An exposed tyrosine marks one edge of the site on this target, the acyl carrier protein of Marinoscillum sp. Beside it lie hydrophobic side chains on short helices, bordered by acidic residues. The binder is an antibody Fv, numbered sequentially along each chain. All structures and binding outcomes here are computed predictions, and none has been measured in an experiment.

Target: MITTAEIESLIKEMISKETGIRLTDMSSQSSFHQLGLDSVNSLFLLGDLEDALNLDIDPLSLYDNPTIESFSAYINDLQNARI

Starting design: VH: QVQLPESGPRLVKPSETLSLTCSVSGESSSSSSYIITWIRQHPGKGLEWIGNIDQSGSTKYSPSLKTRLTISIDTSKNQFYLRLNSATAADTAVYYCARSPQLYSSSRLNLIIMDVWGQGTTVTVSS VL: DIVMTQSPLSLPVTPGEPASISCRSSQSVLEIYGYSFLDWYLQKPGQSPQLLIYLASWRYSGVPDRFSGSGSGTYFTLKISRVEAEDVGVYYCMQNSYTTITFGQGTKVEIK

Predicted complex (target, then binder):
Amino acid sequence: MITTAEIESLIKEMISKETGIRLTDMSSQSSFHQLGLDSVNSLFLLGDLEDALNLDIDPLSLYDNPTIESFSAYINDLQNARI
Amino acid sequence: QVQLPESGPRLVKPSETLSLTCSVSGESSSSSSYIITWIRQHPGKGLEWIGNIDQSGSTKYSPSLKTRLTISIDTSKNQFYLRLNSATAADTAVYYCARSPQLYSSSRLNLIIMDVWGQGTTVTVSS
Amino acid sequence: DIVMTQSPLSLPVTPGEPASISCRSSQSVLEIYGYSFLDWYLQKPGQSPQLLIYLASWRYSGVPDRFSGSGSGTYFTLKISRVEAEDVGVYYCMQNSYTTITFGQGTKVEIK
């Protein structure tokens, strides 16, 4: 189980790996849409997060939590619900 | 709550243009993006995809209708338009518009998850 | 040109019993990172269609847990563990690809 801040860092690293966007060009308030994620990048992000955190993540949750900080908080809540 | 009433003339003469409007209301987030999909259902038949459009105006059309079809948007009114030229009796159907959340930037592949549908409007093509 | 074929086309059911609807595609349904682009919709009598299942197995918000979806490749199923009277209507599978969206022809579920 990792902290919300650690989840944010993990998400930024995964986005950077998948898209080439530099970590310095992302903030907690960055939205996935504004970062230019497409359907393929986004599904890879979700798949990588599921594997890394051993979670089942609803693909529509990115729509409900469209920023790095809001999505990280949502993922943290999913972790807590499993405990 | 999101609403998508469809409107337009209910009777269209053969060879004329079928024109419909989907008016979107109730989107509460200023950062929301969505895709509008047009679907039709012929009398006693199943669902047929017509095409879709995002808020940037990017479209995808059913190959069987593409040569007669125009889907467009007026972003200032949140209205989406369907035009189908050279109407025939085979175009008689109930026409729906449906909303999909657009999580991602515009691309050749979009998740089309039609979570809100209009009530549908019946269009008859007849002399 | 992906053709979606549903079976059965008509499904009379007894309330409380399970039901299963299949959807077969003429080509593999698009799959990205294990997510199959196959959805299920229900059109209740006199109503617009409503979303049940997206990406083969994800239940849309508010859909009862008696509905489940599964499958991959060319063969997908929707199961209702215990049918209720409110479940009557026509069920459609839908595929989404880079080029087209195609529905199955529908399965009419009704109380016998």

At the start, heavy-chain CDR-H3 spans the target from Asp38 and Ser39 to Tyr63. Light-chain CDR-L1 lies along the helix bearing target Leu43, while CDR-L2 covers target Pro59 and its neighbours. Each candidate is made from, and compared with, the best design so far, called the template.

How does light-chain Ser57Arg, at a CDR-L2 serine with no steady target contact, affect recognition? Predicted recognition improves, and this candidate becomes the template. The arginine forms a salt bridge with target Asp56, and heavy-chain Tyr104 now rests against target Leu37. A positive charge suits this acidic edge, though the contacts alone do not establish that the bridge causes the gain.

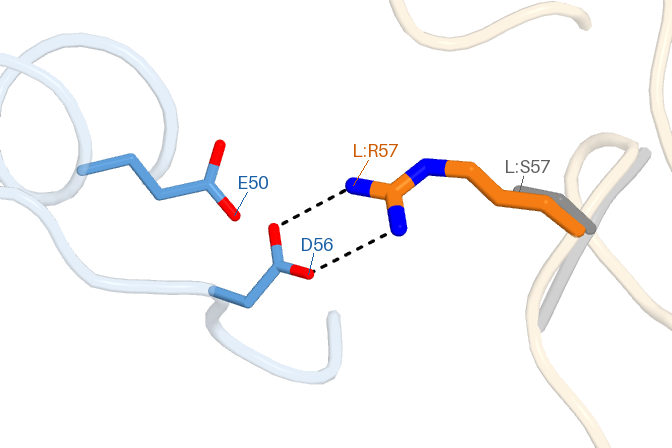
Light-chain Ser57Arg is shown near target Glu50 and Asp56, with the old side chain gray, the new one orange and target residues blue. The close-ups each come from a single predicted structure, whose polar contacts are dashed; only those that persist from model to model count as bonds in the text.

Heavy-chain Leu111 hydrogen-bonds through its backbone to target Ser39, and light-chain Arg57 pairs with target Asp56. After heavy-chain Leu111Ile and light-chain Arg57Met, is binding more or less avid? Apparently neither; predicted binding looks unchanged, and the template stays. The isoleucine touches target Ser39 and Leu43, while the methionine finds no steady partner. Either the new packing offsets the lost bonds, or neither matters much.

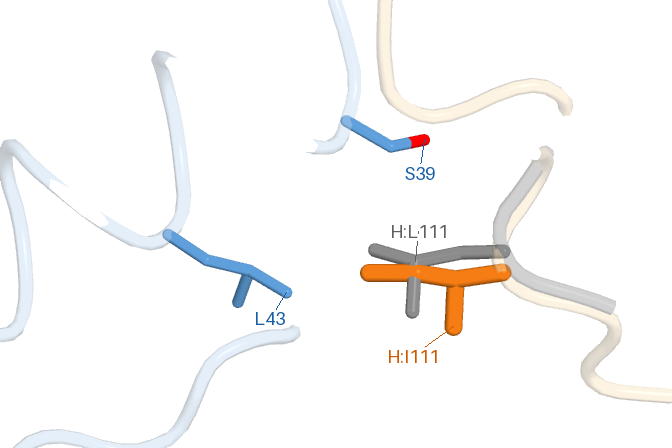
Heavy-chain Leu111Ile is shown with target Ser39 and Leu43.

Light-chain Tyr33 lies against target Phe44, Gly47 and Asp48 and hydrogen-bonds to Asp48 and Asp51. Light-chain Tyr35 covers target Leu43, Leu46 and Pro59 and hydrogen-bonds to Glu50. Does a candidate with light-chain Tyr33Trp and Tyr35Leu bind less or more avidly than the template? Far less avidly, by prediction, and it is dropped. The tryptophan still touches the helix, but the leucine reaches only target Pro59, and the hydrogen bonds to those acids vanish. Losing both hydroxyls and some packing probably explains the fall, though neither mutation can be blamed alone.

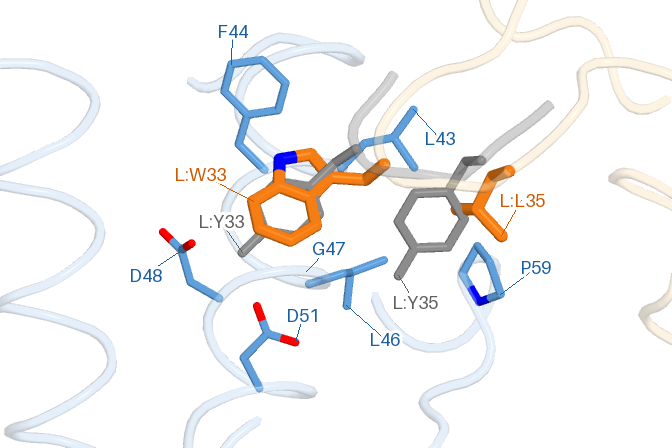
Light-chain Tyr33Trp and Tyr35Leu are shown with target Leu43, Phe44, Asp48, Asp51 and Pro59.

Heavy-chain Gln102 grazes target Tyr63, and light-chain Tyr33 donates hydrogen bonds to target Asp48 and Asp51. Are heavy-chain Gln102His and light-chain Tyr33Arg likely to hurt the interaction? No, they are predicted to help, and both enter the template. The arginine lies along target Leu43 and Phe44, hydrogen-bonds to the Gly47 backbone and forms salt bridges with Asp48 and Asp51. The histidine only grazes target Tyr63, so charge pairing is the likelier source of the gain, although the two mutations are not separated.

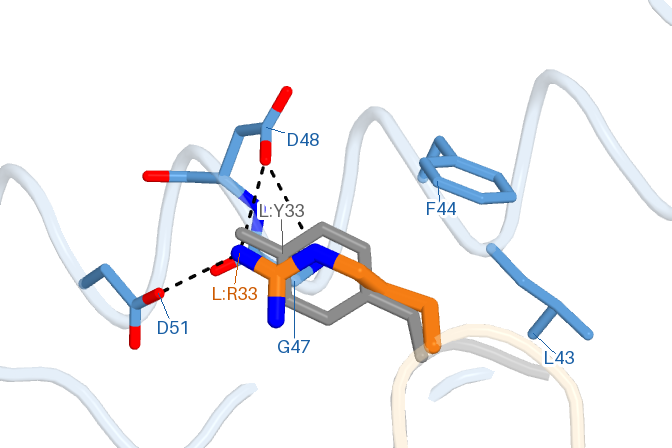
Light-chain Tyr33Arg is shown with target Leu43, Phe44, Gly47, Asp48 and Asp51.

Heavy-chain Ser32, in CDR-H1, has no steady target contact. Does the Ser32His candidate hold on more tightly? Seemingly not; its modelled grip stays similar, so the serine remains. The histidine touches target Tyr63 and Pro66 and hydrogen-bonds to the Tyr63 backbone. At this rim, new contacts may only repay the cost of displacing water.

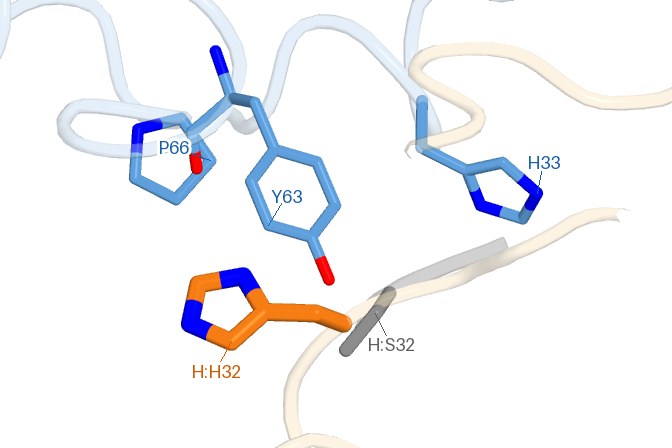
Heavy-chain Ser32His is shown with target His33, Tyr63 and Pro66.

Heavy-chain Asn110 brushes target Ser39, and light-chain Arg57 bridges to target Asp56. Would heavy-chain Asn110Asp with light-chain Arg57Pro disrupt binding? No, predicted binding looks undisturbed, and the template stands. The aspartate still brushes target Ser39, the proline loses the bridge, and the backbone of heavy-chain Leu103 gains a hydrogen bond to target His33. The bridge seems dispensable, perhaps because water competes for it.

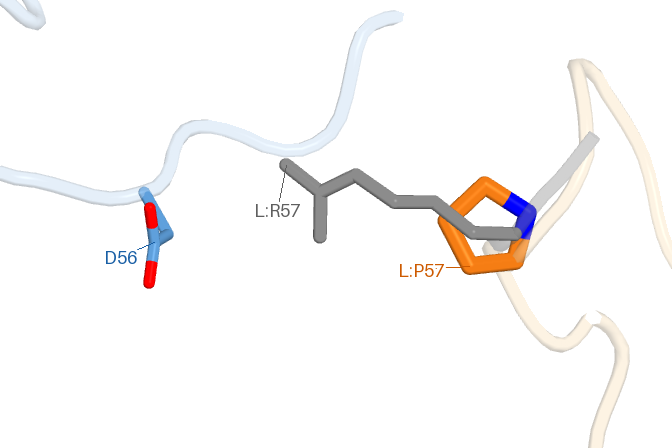
Light-chain Arg57Pro is shown with target Asp56.

Heavy-chain Leu109, in CDR-H3, leans on target Val40. What does Leu109Phe do to recognition? Computed recognition looks essentially the same, and the leucine is kept. The phenylalanine hydrogen-bonds through its backbone to target Ser39 in place of that packing. Such a bond needs no ring, which may be why the larger side chain adds nothing.

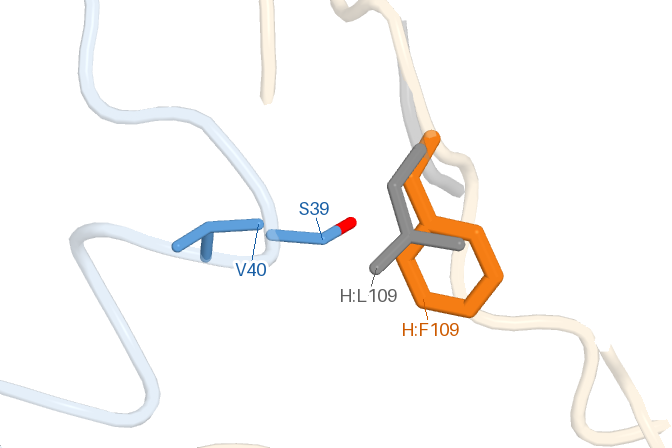
Heavy-chain Leu109Phe is shown with target Ser39 and Val40.

Heavy-chain Ser105 touches target Asp38, while light-chain Trp58 spreads over target Asp56, Ile57, Asp58 and Pro59. After heavy-chain Ser105Arg and light-chain Trp58Val, does the antibody bind more or less avidly? Less avidly, the prediction suggests, and neither mutation is kept. The arginine hydrogen-bonds to the backbone of target Gly36 and Leu37, but the valine reaches only target Pro59. Light-chain Tyr54 and Arg57 also lose their bonds to target Asp58 and Asp56. A small branched side chain probably cannot replace the broad ring over this loop, although the heavy-chain mutation may share responsibility.

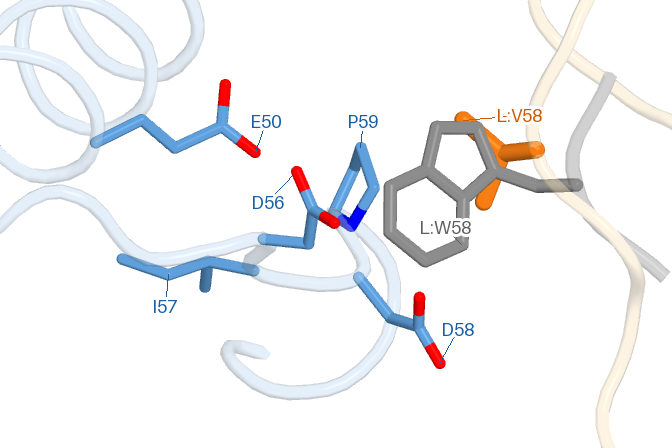
Light-chain Trp58Val is shown with target Asp56, Ile57, Asp58 and Pro59.

Light-chain Arg33 pairs with target Asp48 and Asp51 and bonds to the Gly47 backbone. Does the Arg33Lys candidate bind less or more avidly than the template? Equally avidly, as modelled, so arginine stays. Lysine keeps both salt bridges and the packing against target Leu43, Phe44 and Gly47, but loses the backbone bond. This single mutation suggests that the useful feature is a positive charge on a long, flexible stem.

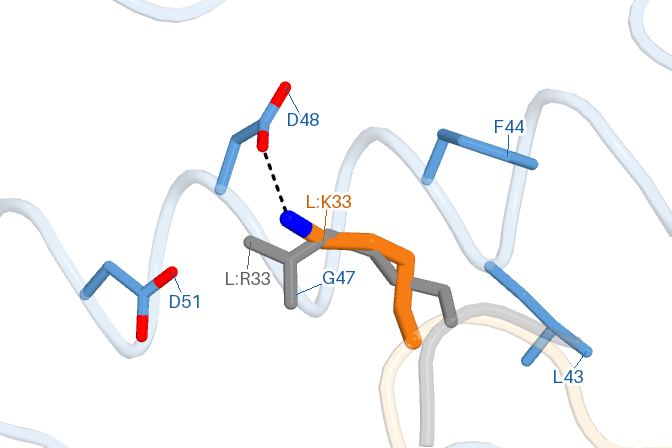
Light-chain Arg33Lys is shown with target Leu43, Phe44, Gly47, Asp48 and Asp51.

Heavy-chain Ser33 has no steady partner, and light-chain Tyr60 rests on target Leu60. Are heavy-chain Ser33Pro and light-chain Tyr60Leu likely to hurt? No, the predicted interaction probably stays the same, and the template is unchanged. The proline skims target Tyr63, and the new leucine scarcely reaches target Leu60. The tyrosine's packing therefore seems a minor contribution.

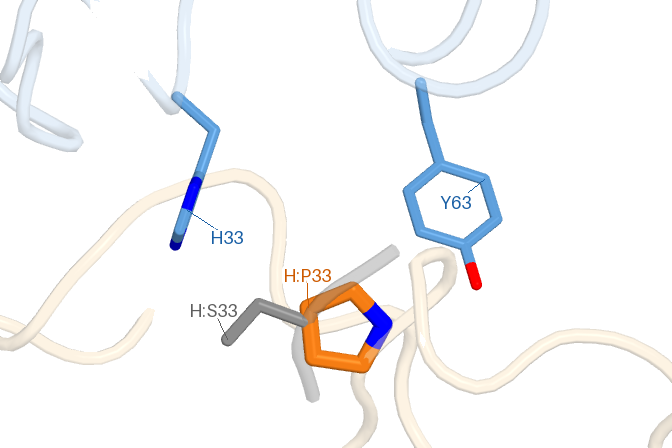
Heavy-chain Ser33Pro is shown with target His33 and Tyr63.

Heavy-chain Ser105 touches target Asp38, whereas heavy-chain Arg108 makes no lasting contact. Does a candidate with Ser105Pro and Arg108Ser hold on more tightly? Seemingly not; its predicted grip is similar, and it is set aside. The proline meets target His33 instead, and the new serine stays out of contact. One small contact appears to substitute for another.

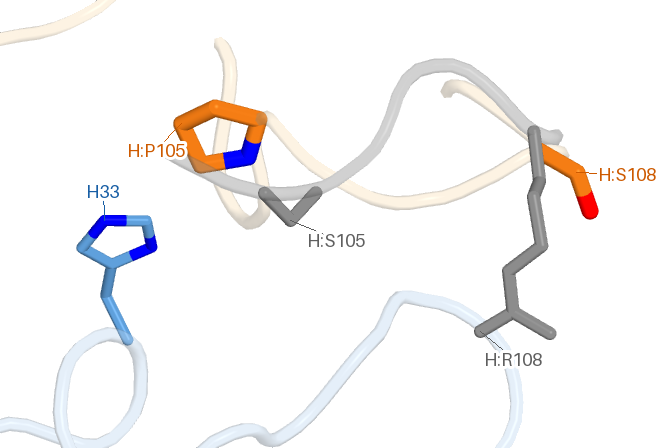
Heavy-chain Ser105Pro and Arg108Ser are shown with target His33, the old binder laid onto the new pose.

Would heavy-chain Ser33Thr, at a CDR-H1 serine without a steady target contact, disrupt binding? No, computed binding looks undisturbed, and the serine remains. Threonine finds no partner either, so its extra methyl group presumably has nothing to bury against.

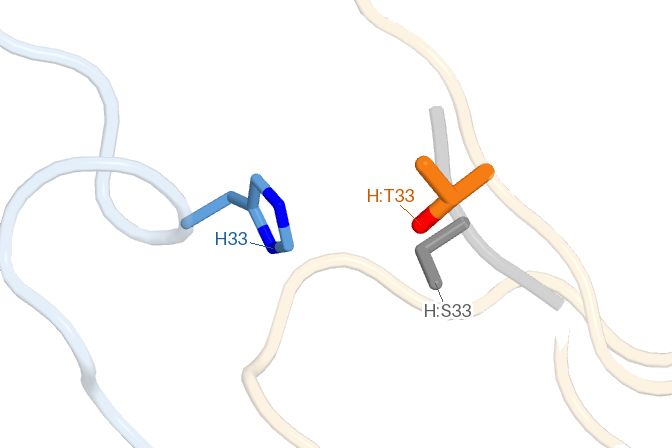
Heavy-chain Ser33Thr is shown with target His33.

Heavy-chain Leu103 touches target Asp38 and Tyr63, while heavy-chain Arg108 has no steady partner. What is the effect of Leu103Phe and Arg108Leu on recognition? Predicted recognition improves, and both join the template. The phenylalanine settles against target Leu62 and Tyr63, and heavy-chain Arg99 gains a hydrogen bond to that tyrosine, though light-chain Tyr54 slips off target Pro59. An aromatic ring plausibly suits this hydrophobic patch. The new leucine makes no steady contact, but an indirect effect on CDR-H3 cannot be excluded.

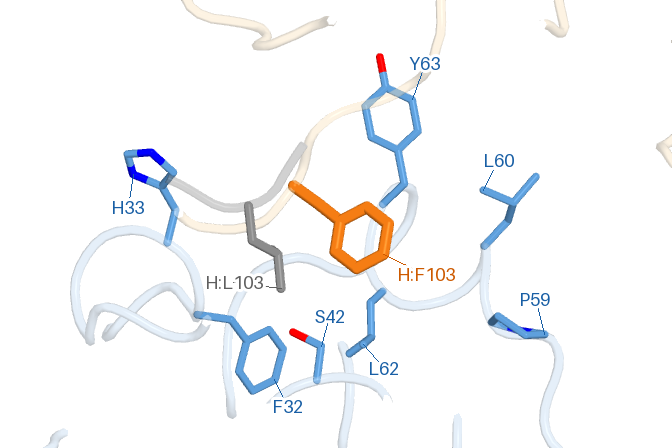
Heavy-chain Leu103Phe is shown with target residues including Phe32, His33, Leu62 and Tyr63.

Light-chain Arg57 still pairs with target Asp56. After Arg57His, is binding more or less avid? Apparently neither; modelled binding looks unchanged, and arginine is retained. Histidine makes no steady contact. With no second mutation to compensate, this is more direct evidence that the salt bridge contributes little here.

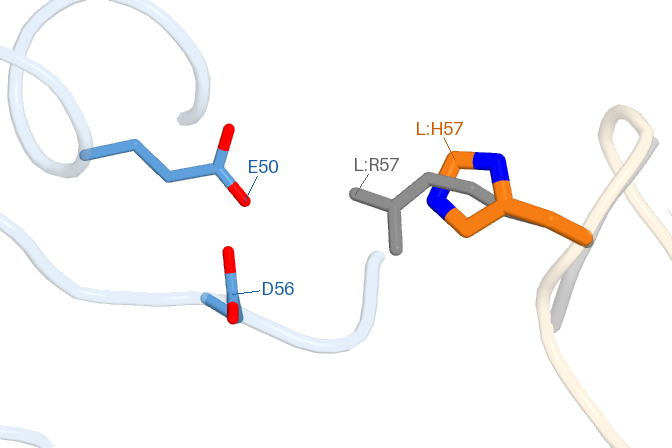
Light-chain Arg57His is shown with target Glu50 and Asp56.

Light-chain Arg33 bridges to target Asp48 and Asp51, and light-chain Tyr60 touches target Leu60. Does a candidate with Arg33Phe and Tyr60Pro bind less or more avidly than the template? Less avidly, by prediction, and it is discarded. The phenylalanine lies against target Phe44, Gly47 and both aspartates, while the proline loses contact. Covering carboxylates with a ring that offers neither charge nor a hydrogen-bond donor is probably costly, though the proline may also contribute.

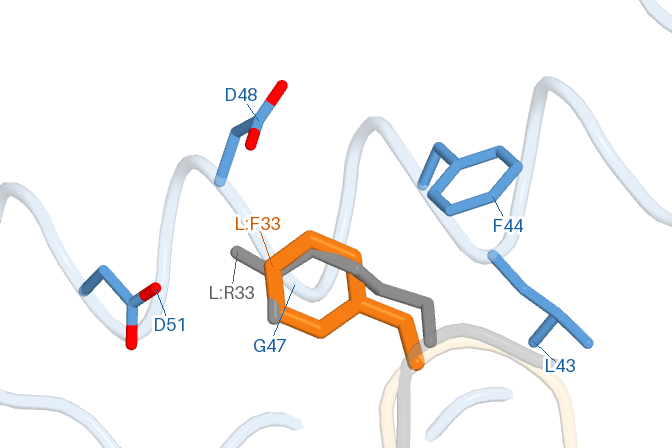
Light-chain Arg33Phe is shown with target Leu43, Phe44, Gly47, Asp48 and Asp51.

Is light-chain Arg57Ser, which returns the partner of target Asp56 to its starting identity, likely to hurt? No, the interaction is expected to stay about the same, and the template holds. The serine has no steady contact, and light-chain Tyr35 loses touch with target Leu46. The contacts do not explain why arginine helps in the starting design yet can be removed now; perhaps the mutations adopted since make it redundant.

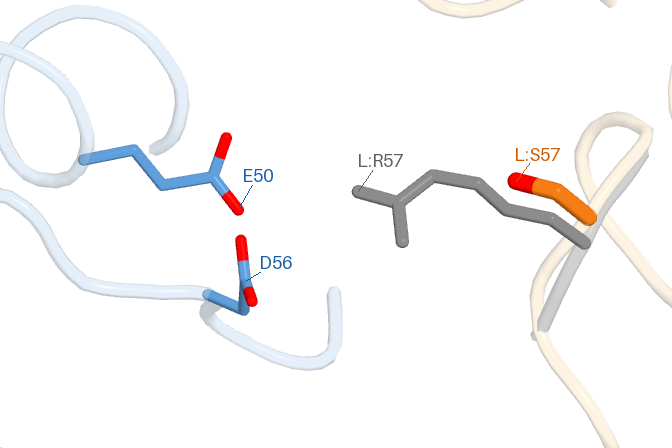
Light-chain Arg57Ser is shown with target Glu50 and Asp56.

Heavy-chain Ser32 and Ser33 both skim target Tyr63 in this template. Does a candidate with Ser32Ile and Ser33Ile hold on more tightly? Seemingly not; its computed grip stays similar, and both serines remain. Heavy-chain Ile32 meets target Tyr63, and heavy-chain Ile33 meets target His33. Extra contact from CDR-H1 again brings no evident benefit, possibly because it is too peripheral.

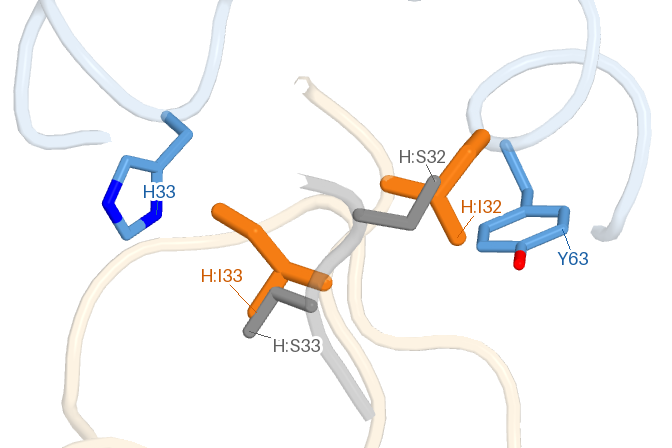
Heavy-chain Ser32Ile and Ser33Ile are shown with target His33 and Tyr63.

Heavy-chain Ser107 touches target Asp38, and light-chain Arg33 reaches along the helix to target Asp48 and Asp51. Would heavy-chain Ser107Thr with light-chain Arg33Leu disrupt binding? Yes, predicted binding is severely disrupted, and the template stays. The leucine keeps only target Leu43 and Phe44, and the threonine loses contact. Heavy-chain Ser105 and Leu109 also lose their backbone bonds to target Leu37 and Ser39, although heavy-chain Tyr104 gains one to target Leu37. Both the missing salt bridges and the rearranged CDR-H3 contacts could account for the fall.

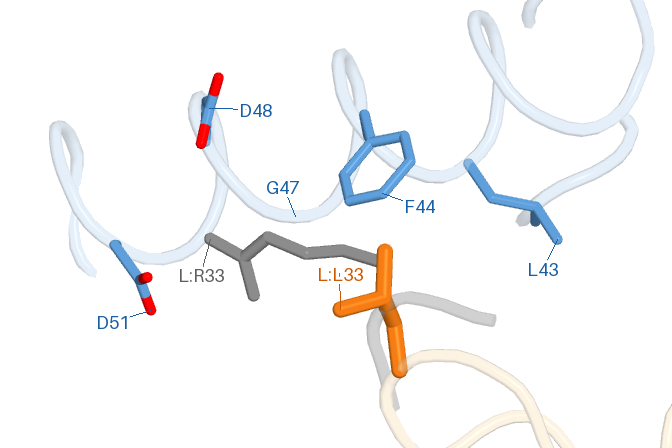
Light-chain Arg33Leu is shown with target Leu43, Phe44, Gly47, Asp48 and Asp51.

The best design overall carries light-chain Tyr33Arg and Ser57Arg with heavy-chain Gln102His, Leu103Phe and Arg108Leu. It is predicted to bind far better than the starting design, and its interface is modelled with confidence.

Final design: VH: QVQLPESGPRLVKPSETLSLTCSVSGESSSSSSYIITWIRQHPGKGLEWIGNIDQSGSTKYSPSLKTRLTISIDTSKNQFYLRLNSATAADTAVYYCARSPHFYSSSLLNLIIMDVWGQGTTVTVSS VL: DIVMTQSPLSLPVTPGEPASISCRSSQSVLEIRGYSFLDWYLQKPGQSPQLLIYLARWRYSGVPDRFSGSGSGTYFTLKISRVEAEDVGVYYCMQNSYTTITFGQGTKVEIK

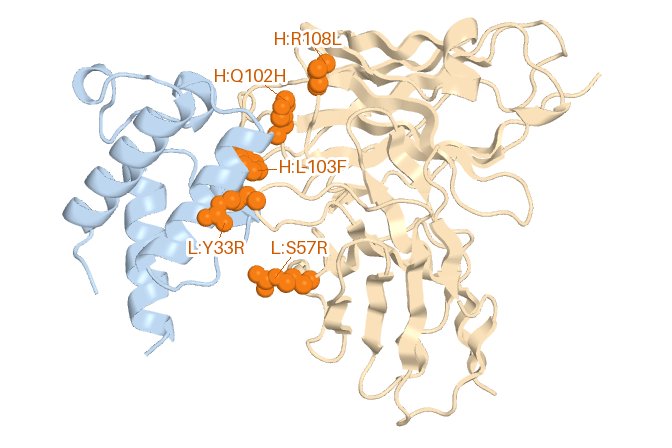
The final complex is shown with the target pale blue, the binder pale orange and the side chains that differ from the start as orange spheres.

Against this target, the predictions favor a long, positive side chain at light-chain position 33, either arginine or lysine, that crosses target Leu43 and Phe44 to reach Asp48 and Asp51. They also favor aromatic residues across the site: light-chain Tyr35 to cover target Leu43 and Pro59 while bonding to Glu50, light-chain Trp58 over the target stretch from Asp56 to Pro59, and heavy-chain Phe103 against target Leu62 and Tyr63. The evidence for each aromatic comes from paired mutations. CDR-H3 also holds target Leu37 and Ser39 through backbone bonds, so keeping the small heavy-chain Ser107 nearby seems prudent.

Light-chain position 57 tolerates varied side chains despite arginine's early gain, and added contacts from heavy-chain positions 32 and 33 bring no predicted advantage. What the predictions disfavor are candidates that put a hydrophobic residue at light-chain position 33, shrink light-chain Tyr35 or Trp58, and leave the acids on the target's helix without partners.